# Binder design against a HicB family antitoxin

The target is a type II toxin-antitoxin system HicB family antitoxin from Companilactobacillus sp.

Target sequence: MSANLNVKREHNLLIYPIIISKFTDDGEYFVATSPNIPGMVTQGDTMADAAYWSIDAISTMIEDEDYPKPVDPSNWELNDNQIIVYVPVDMSKWIQNNSHLVNETITIPEYINALAIENGIDVSQIATQALIKELGLE

Starting binder, 92 residues: MTLEEVLEQALLSFLEMIAEKLEDDEEDEEDEEERLFDAIKEAAIAKMEKTPNGMTKITLEIDGEPYPMAFPDEWADEIVELIEKLKEEAEE

The two are predicted to dock like this:
Amino acid sequence: MSANLNVKREHNLLIYPIIISKFTDDGEYFVATSPNIPGMVTQGDTMADAAYWSIDAISTMIEDEDYPKPVDPSNWELNDNQIIVYVPVDMSKWIQNNSHLVNETITIPEYINALAIENGIDVSQIATQALIKELGLE
Amino acid sequence: MTLEEVLEQALLSFLEMIAEKLEDDEEDEEDEEERLFDAIKEAAIAKMEKTPNGMTKITLEIDGEPYPMAFPDEWADEIVELIEKLKEEAEE
């Protein structure tokens, strides 16, 4: 009934400022960096792509660390080819979608197992979706 | 500005941040350049991991502590070469 198991790793929705730089020296492309997340660099063919892919880059960068606090970028000095963009990073969803797989052993009634095999059912996928729902991680 | 110059600038900024974290509390003259060179010399690639989302996570170990970076897979080899280039330059 209730998914009151609050296994929330705190709803970690963070908004980080990034700098998108436009380059035209080999066709037009955009590069995303951030003084808030040193060591993160990504790119895109459009400004939107660079911002979009920066979410994955940030998530990858910080997934095993304490999450940096978003800073106020109002005093960042920008060149003429740069703008500030804010990107939402949902670390709870990132971890759920990018977690390592583990093997578990389950015990189920024999006739259910036989029917699952007969119908080509992927038990791991079913179990994962059921657990996600029960844990309230949707 | 070329892509290589952007990548090198990002890498140096990252290393400068690490060098500042490794600074002792002594109030000697702030020789930021020397601290940066020391961090570069000590940097070693501890691990490289491709992720399912097309990024490569490169973890540097400096003075026993891990410092992760993340770059698109297609730039990972270039980042490694830049690290090695910087280490050679810091040697002398």

All structures and binding outcomes described here are computed estimates; none has been measured in the laboratory.

1. The first mutation was A10N, in the binder's first helix. The starting design had no reliably predicted placement on the target, so no contacts can be assigned to A10. The mutant is predicted to improve binding by a large margin, and it became the best design so far. In its model, N10 hydrogen-bonds to the backbone of the target's G39 and packs against that same residue. The likely reason is polarity: asparagine can hydrogen-bond through its side chain, and alanine cannot.

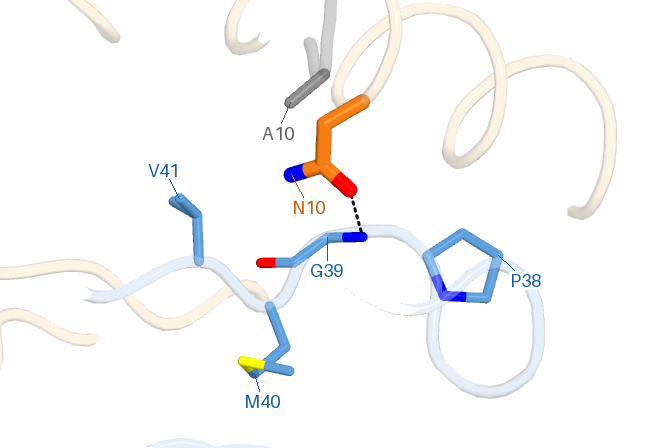
Close-up of A10N with the old side chain in gray, the new one in orange and target residues P38, G39, M40 and V41 in blue. Each close-up shows one of several predicted models, with close polar atoms joined by dashes; the text goes by what most predictions agree on, which may be fewer bonds.

2. V6A changed a residue one helical turn before N10. V6 had packed against the target's F23. Predicted binding was far weaker, and the best design so far was kept. The mutant had no dependable placement on the target, so no contacts can be read for A6. Alanine is probably too small to fill the space beside F23.

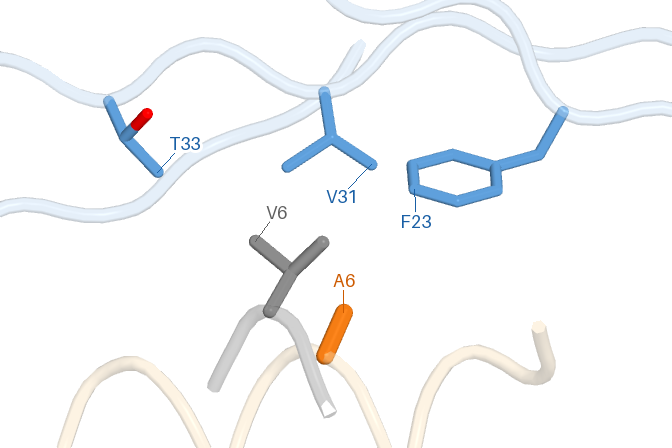
Close-up of V6A with target residues F23, V31 and T33.

3. F14Y came next, further along the same helix, where F14 lay against P38 and G39 of the target. The mutant ranked about level with the best design so far, which was not replaced. Y14 kept both contacts and added M61, while N10 lost its packing against G39. Tyrosine is close to phenylalanine in size and shape, which may be why so little changed.

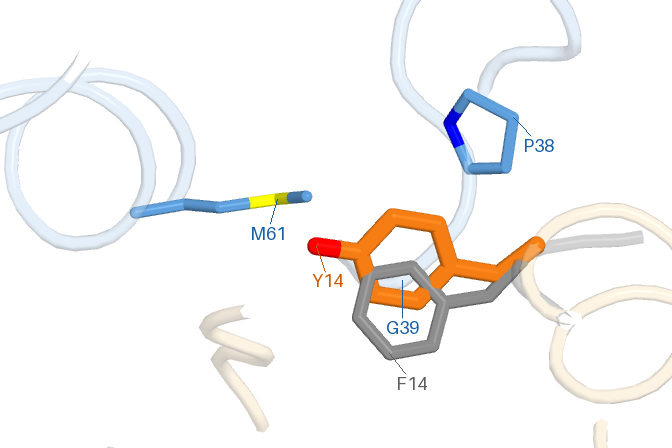
Close-up of F14Y with target residues P38, G39 and M61.

4. L7G altered the neighbor of V6 in the first helix. L7 had packed against the target's V41. The mutation is predicted to be severely damaging, and the best design so far stayed in place. No trustworthy placement remained from which to read contacts. Glycine has no side chain to cover V41, and that loss of nonpolar surface is the probable cause.

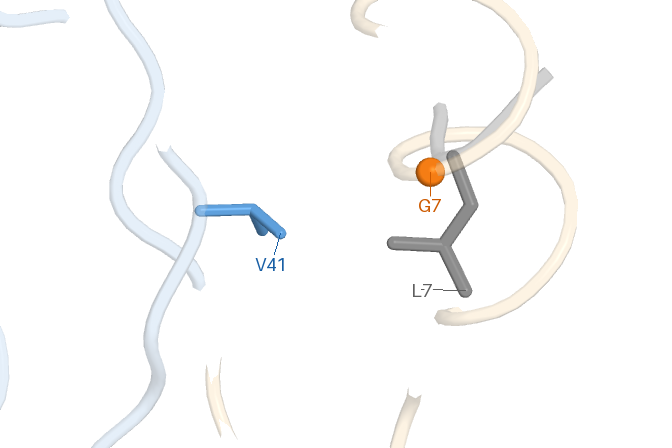
Close-up of L7G, laid onto the earlier design's pose, with target residue V41.

5. T51K moved to the binder's first strand, where T51 only grazed the target's T60. The mutation is predicted to strengthen binding, and the mutant became the best design so far. K51 packed against T60 and formed a salt bridge with E63 of the target. Elsewhere, N10 gained a hydrogen bond to the backbone of M40, and W75 packed against T42. The new attraction between opposite charges is a plausible reason for the gain.

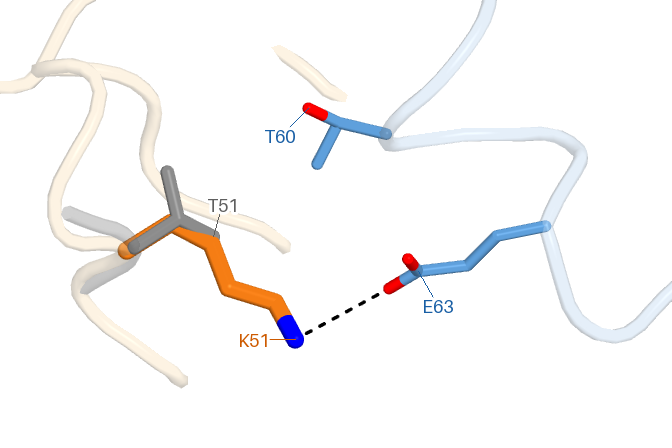
Close-up of T51K with target residues T60 and E63.

6. W75F changed a third-helix residue of the binder. W75 had packed against V31, V41, T42 and Q43 of the target. The mutation is predicted to be tolerated, with no real change in rank, and the best design so far was retained. F75 kept V41 and Q43 but lost V31 and T42, while the binder's M55 and A70 picked up some packing nearby. A smaller aromatic ring apparently still covers enough of this surface.

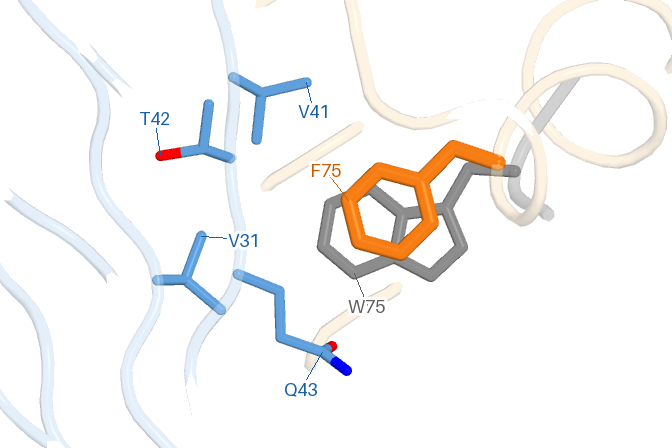
Close-up of W75F with target residues V31, V41, T42 and Q43.

7. N53F fell in a loop of the binder, where N53 had hydrogen-bonded to the target's T60. This mutant ranked lower, so the best design so far carried on unchanged. F53 packed against W53, D56 and W94 of the target, but the hydrogen bond to T60 was gone, as was A70's packing against T60. A wholly nonpolar ring with no hydrogen bond may suit this partly polar spot poorly.

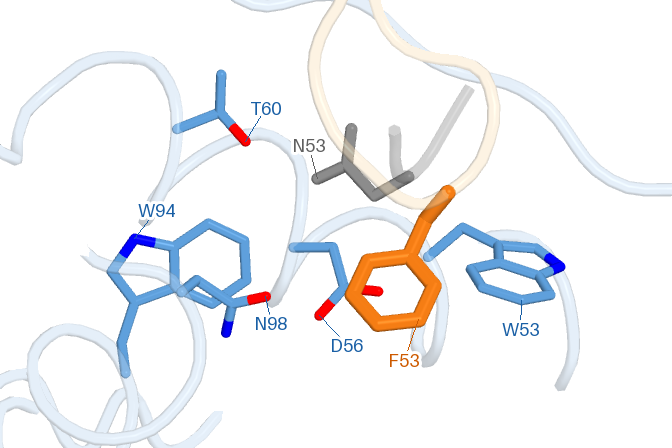
Close-up of N53F with target residues W53, D56, T60, W94 and N98.

8. K57L replaced a lysine in the binder's second strand. K57 had packed against T60, hydrogen-bonded to its backbone and formed salt bridges with E63 and D64 of the target. The mutation is predicted to impair binding, and it was not carried forward. L57 made only slight contact with T60 and M61, and K51 lost its salt bridge with E63 as well. The loss of positive charge beside two acidic residues probably explains the result.

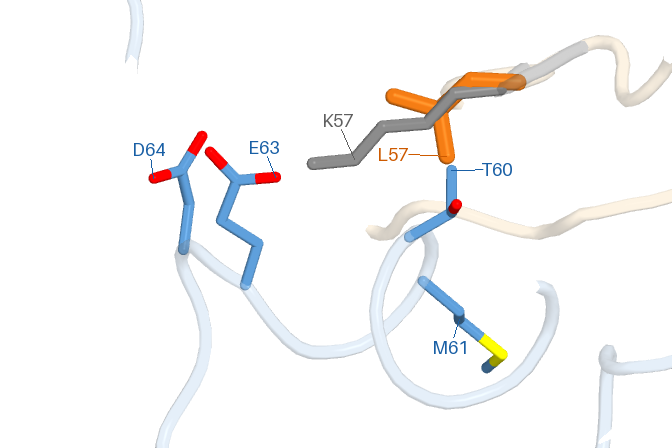
Close-up of K57L with target residues T60, M61, E63 and D64.

9. L7D returned to the first-helix position that packs against the target's V41. Predicted binding fell sharply, and the best design so far held its place. Again the mutant had no reliable placement, so its contacts are unknown. A negative charge is a poor partner for nonpolar V41, which likely accounts for the drop.

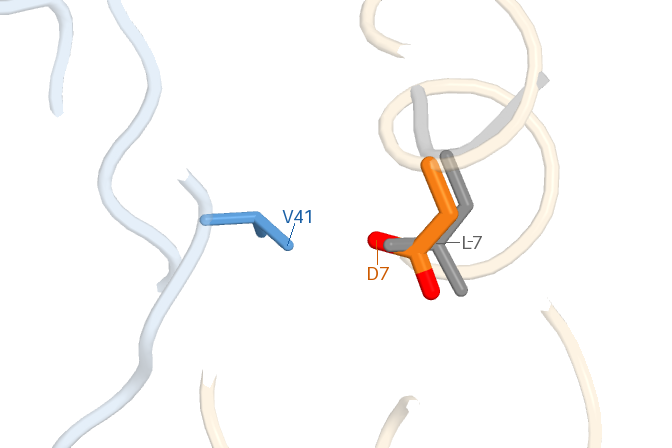
Close-up of L7D, laid onto the earlier design's pose, with target residue V41.

10. A70K concerned the binder's third strand. A70 had shared backbone hydrogen bonds with G39 and V41 of the target and packed against T60 and M61. The mutant is predicted to bind less strongly, and the best design so far was left as it was. K70 hydrogen-bonded to T60 and packed against it, but the backbone pairing and the M61 contact were lost, along with K51's contacts to T60 and E63. Lysine's bulk may be hard to accommodate in this close-packed spot.

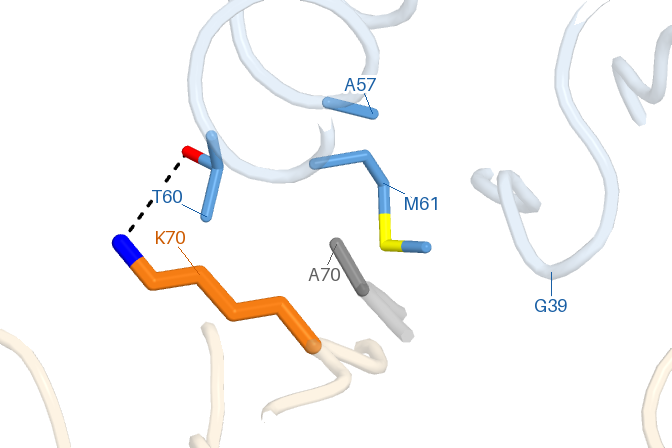
Close-up of A70K with target residues G39, A57, T60 and M61.

11. N53G revisited the loop residue that hydrogen-bonds to the target's T60. Predicted binding was essentially unchanged, and the best design so far was not replaced. G53 made no lasting contact with the target, and A70 lost its packing against T60, though the binder's M1 now packed against N79. The hydrogen bond from N53 therefore seems to contribute little by itself.

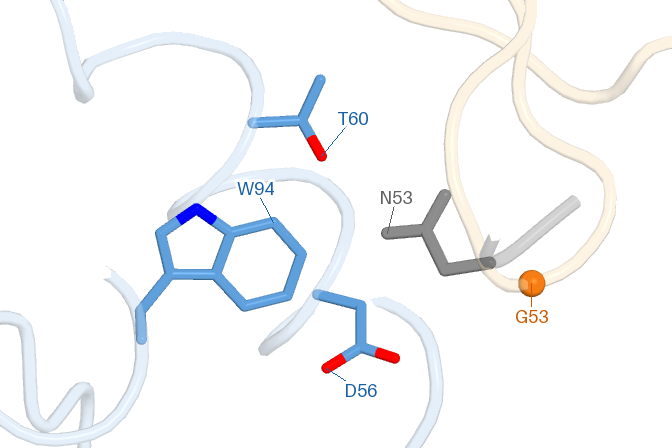
Close-up of N53G with target residues D56, T60 and W94.

12. V6L took up the first-helix position facing the target's F23, which V6 had packed against. The mutant ranked higher and became the best design so far. L6 reached V31 and T33 in addition to F23, and N10 now packed against V41, although W75 lost its contact with T42. Leucine's larger nonpolar side chain probably covers more of this patch.

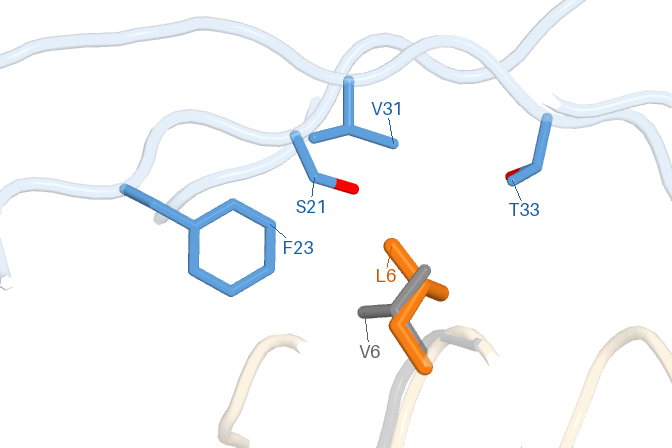
Close-up of V6L with target residues S21, F23, V31 and T33.

13. L6R changed that same residue, now a leucine packed against F23, V31 and T33 of the target. The mutation is predicted to weaken binding greatly, and the best design so far was kept. R6 packed against Y29 instead, while L3 lost F23 and Y29 and L7 lost V41. Placing a positive charge in a largely nonpolar patch is the likely problem.

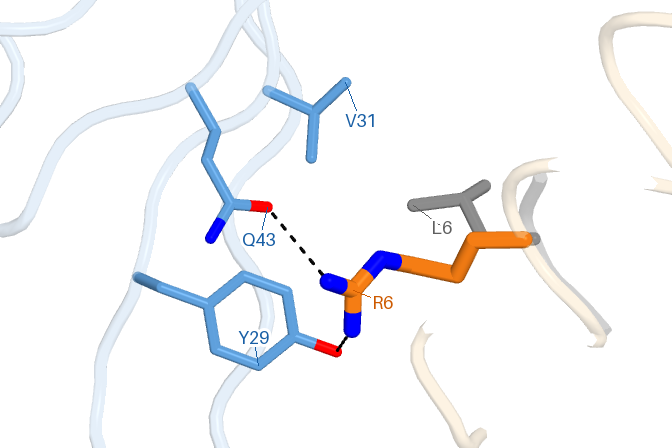
Close-up of L6R, with the old binder laid onto the new pose and target residues Y29, V31 and Q43.

14. N53Y was another change at the loop position whose asparagine hydrogen-bonds to the target's T60. The mutant ranked about the same, and the best design so far remained in use. Y53 kept a hydrogen bond to T60 and packed against D56 and W94, while M55 lost A57 and A70 lost T60. Tyrosine pairs its ring with a polar hydroxyl, which may be why it is accepted here.

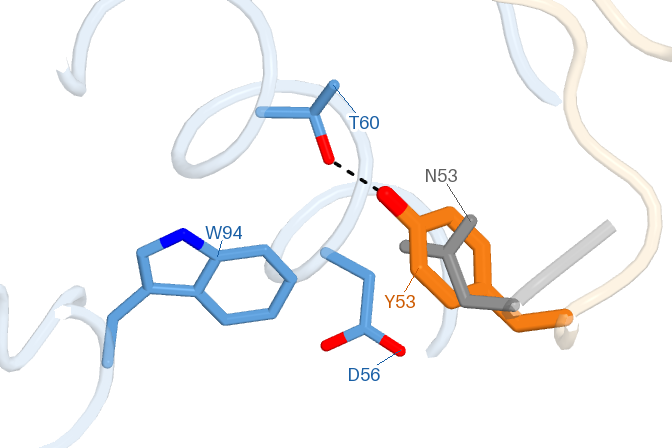
Close-up of N53Y with target residues D56, T60 and W94.

15. F14L went back to the first-helix residue that packs against P38 and G39 of the target. The mutation is predicted to be advantageous, and the mutant became the best design so far. L14 touched the same two residues, so its own contacts do not explain the gain. Around it, P68 gained M61 and P72 gained V41, while K57 lost its packing against T60. Leucine's smaller, nonaromatic side chain may simply fit better.

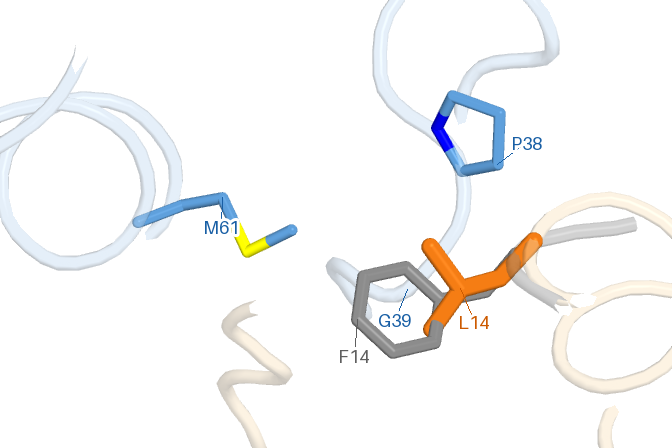
Close-up of F14L with target residues P38, G39 and M61.

16. K57L was tried again, now in the design carrying L6 and L14. K57 hydrogen-bonded to the backbone of the target's T60 and formed salt bridges with E63 and D64. Predicted binding was weaker, and the mutation was not adopted. L57 had only marginal contact with T60 and M61. As before, losing the positive charge near two acids is the probable reason.

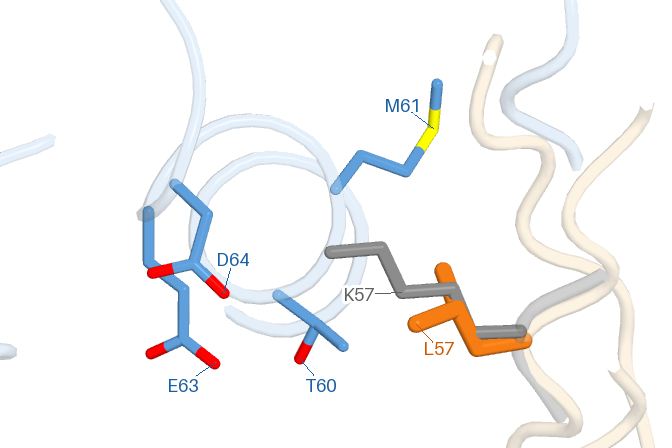
Close-up of K57L with target residues T60, M61, E63 and D64.

The best design overall is therefore the mutant from trial 15, which carries V6L + A10N + F14L + T51K relative to the start and is predicted to bind far better than it.

Final binder: MTLEELLEQNLLSLLEMIAEKLEDDEEDEEDEEERLFDAIKEAAIAKMEKKPNGMTKITLEIDGEPYPMAFPDEWADEIVELIEKLKEEAEE

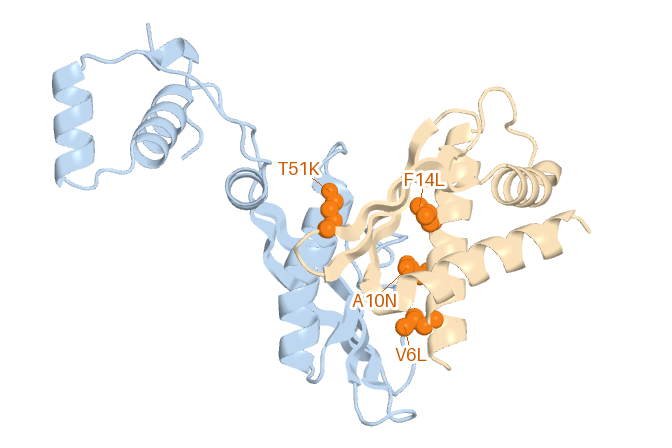
The whole final complex, with the target in pale blue, the binder in pale orange and the side chains that differ from the start as orange spheres.

The predictions favor a binder whose first helix presents a nonpolar face to this target. Position 6 needs a sizable nonpolar side chain against F23, V31 and T33: leucine ranked above valine, while alanine and arginine were very damaging. Position 7 should keep leucine over V41, since glycine and aspartate both failed badly. At position 14, leucine ranked above phenylalanine and tyrosine beside P38 and G39. Asparagine at position 10 suits the exposed backbone of G39 and M40, though only alanine was compared with it.

The strands call for positive charge near the target's acidic residues. Lysine at 57 faces E63 and D64, and replacing it with leucine was unfavorable in two backgrounds. Lysine at 51, facing E63, improved on threonine. Position 70 is better left as a small alanine, which keeps the backbone pairing with G39 and V41; lysine was the only alternative tried. Position 75 accepts tryptophan or phenylalanine. Position 53 is forgiving of asparagine, glycine or tyrosine, but not phenylalanine.

Above all, the predictions advise against putting charge or lost bulk into the nonpolar helix face, and against removing the lysine that meets the acidic pair.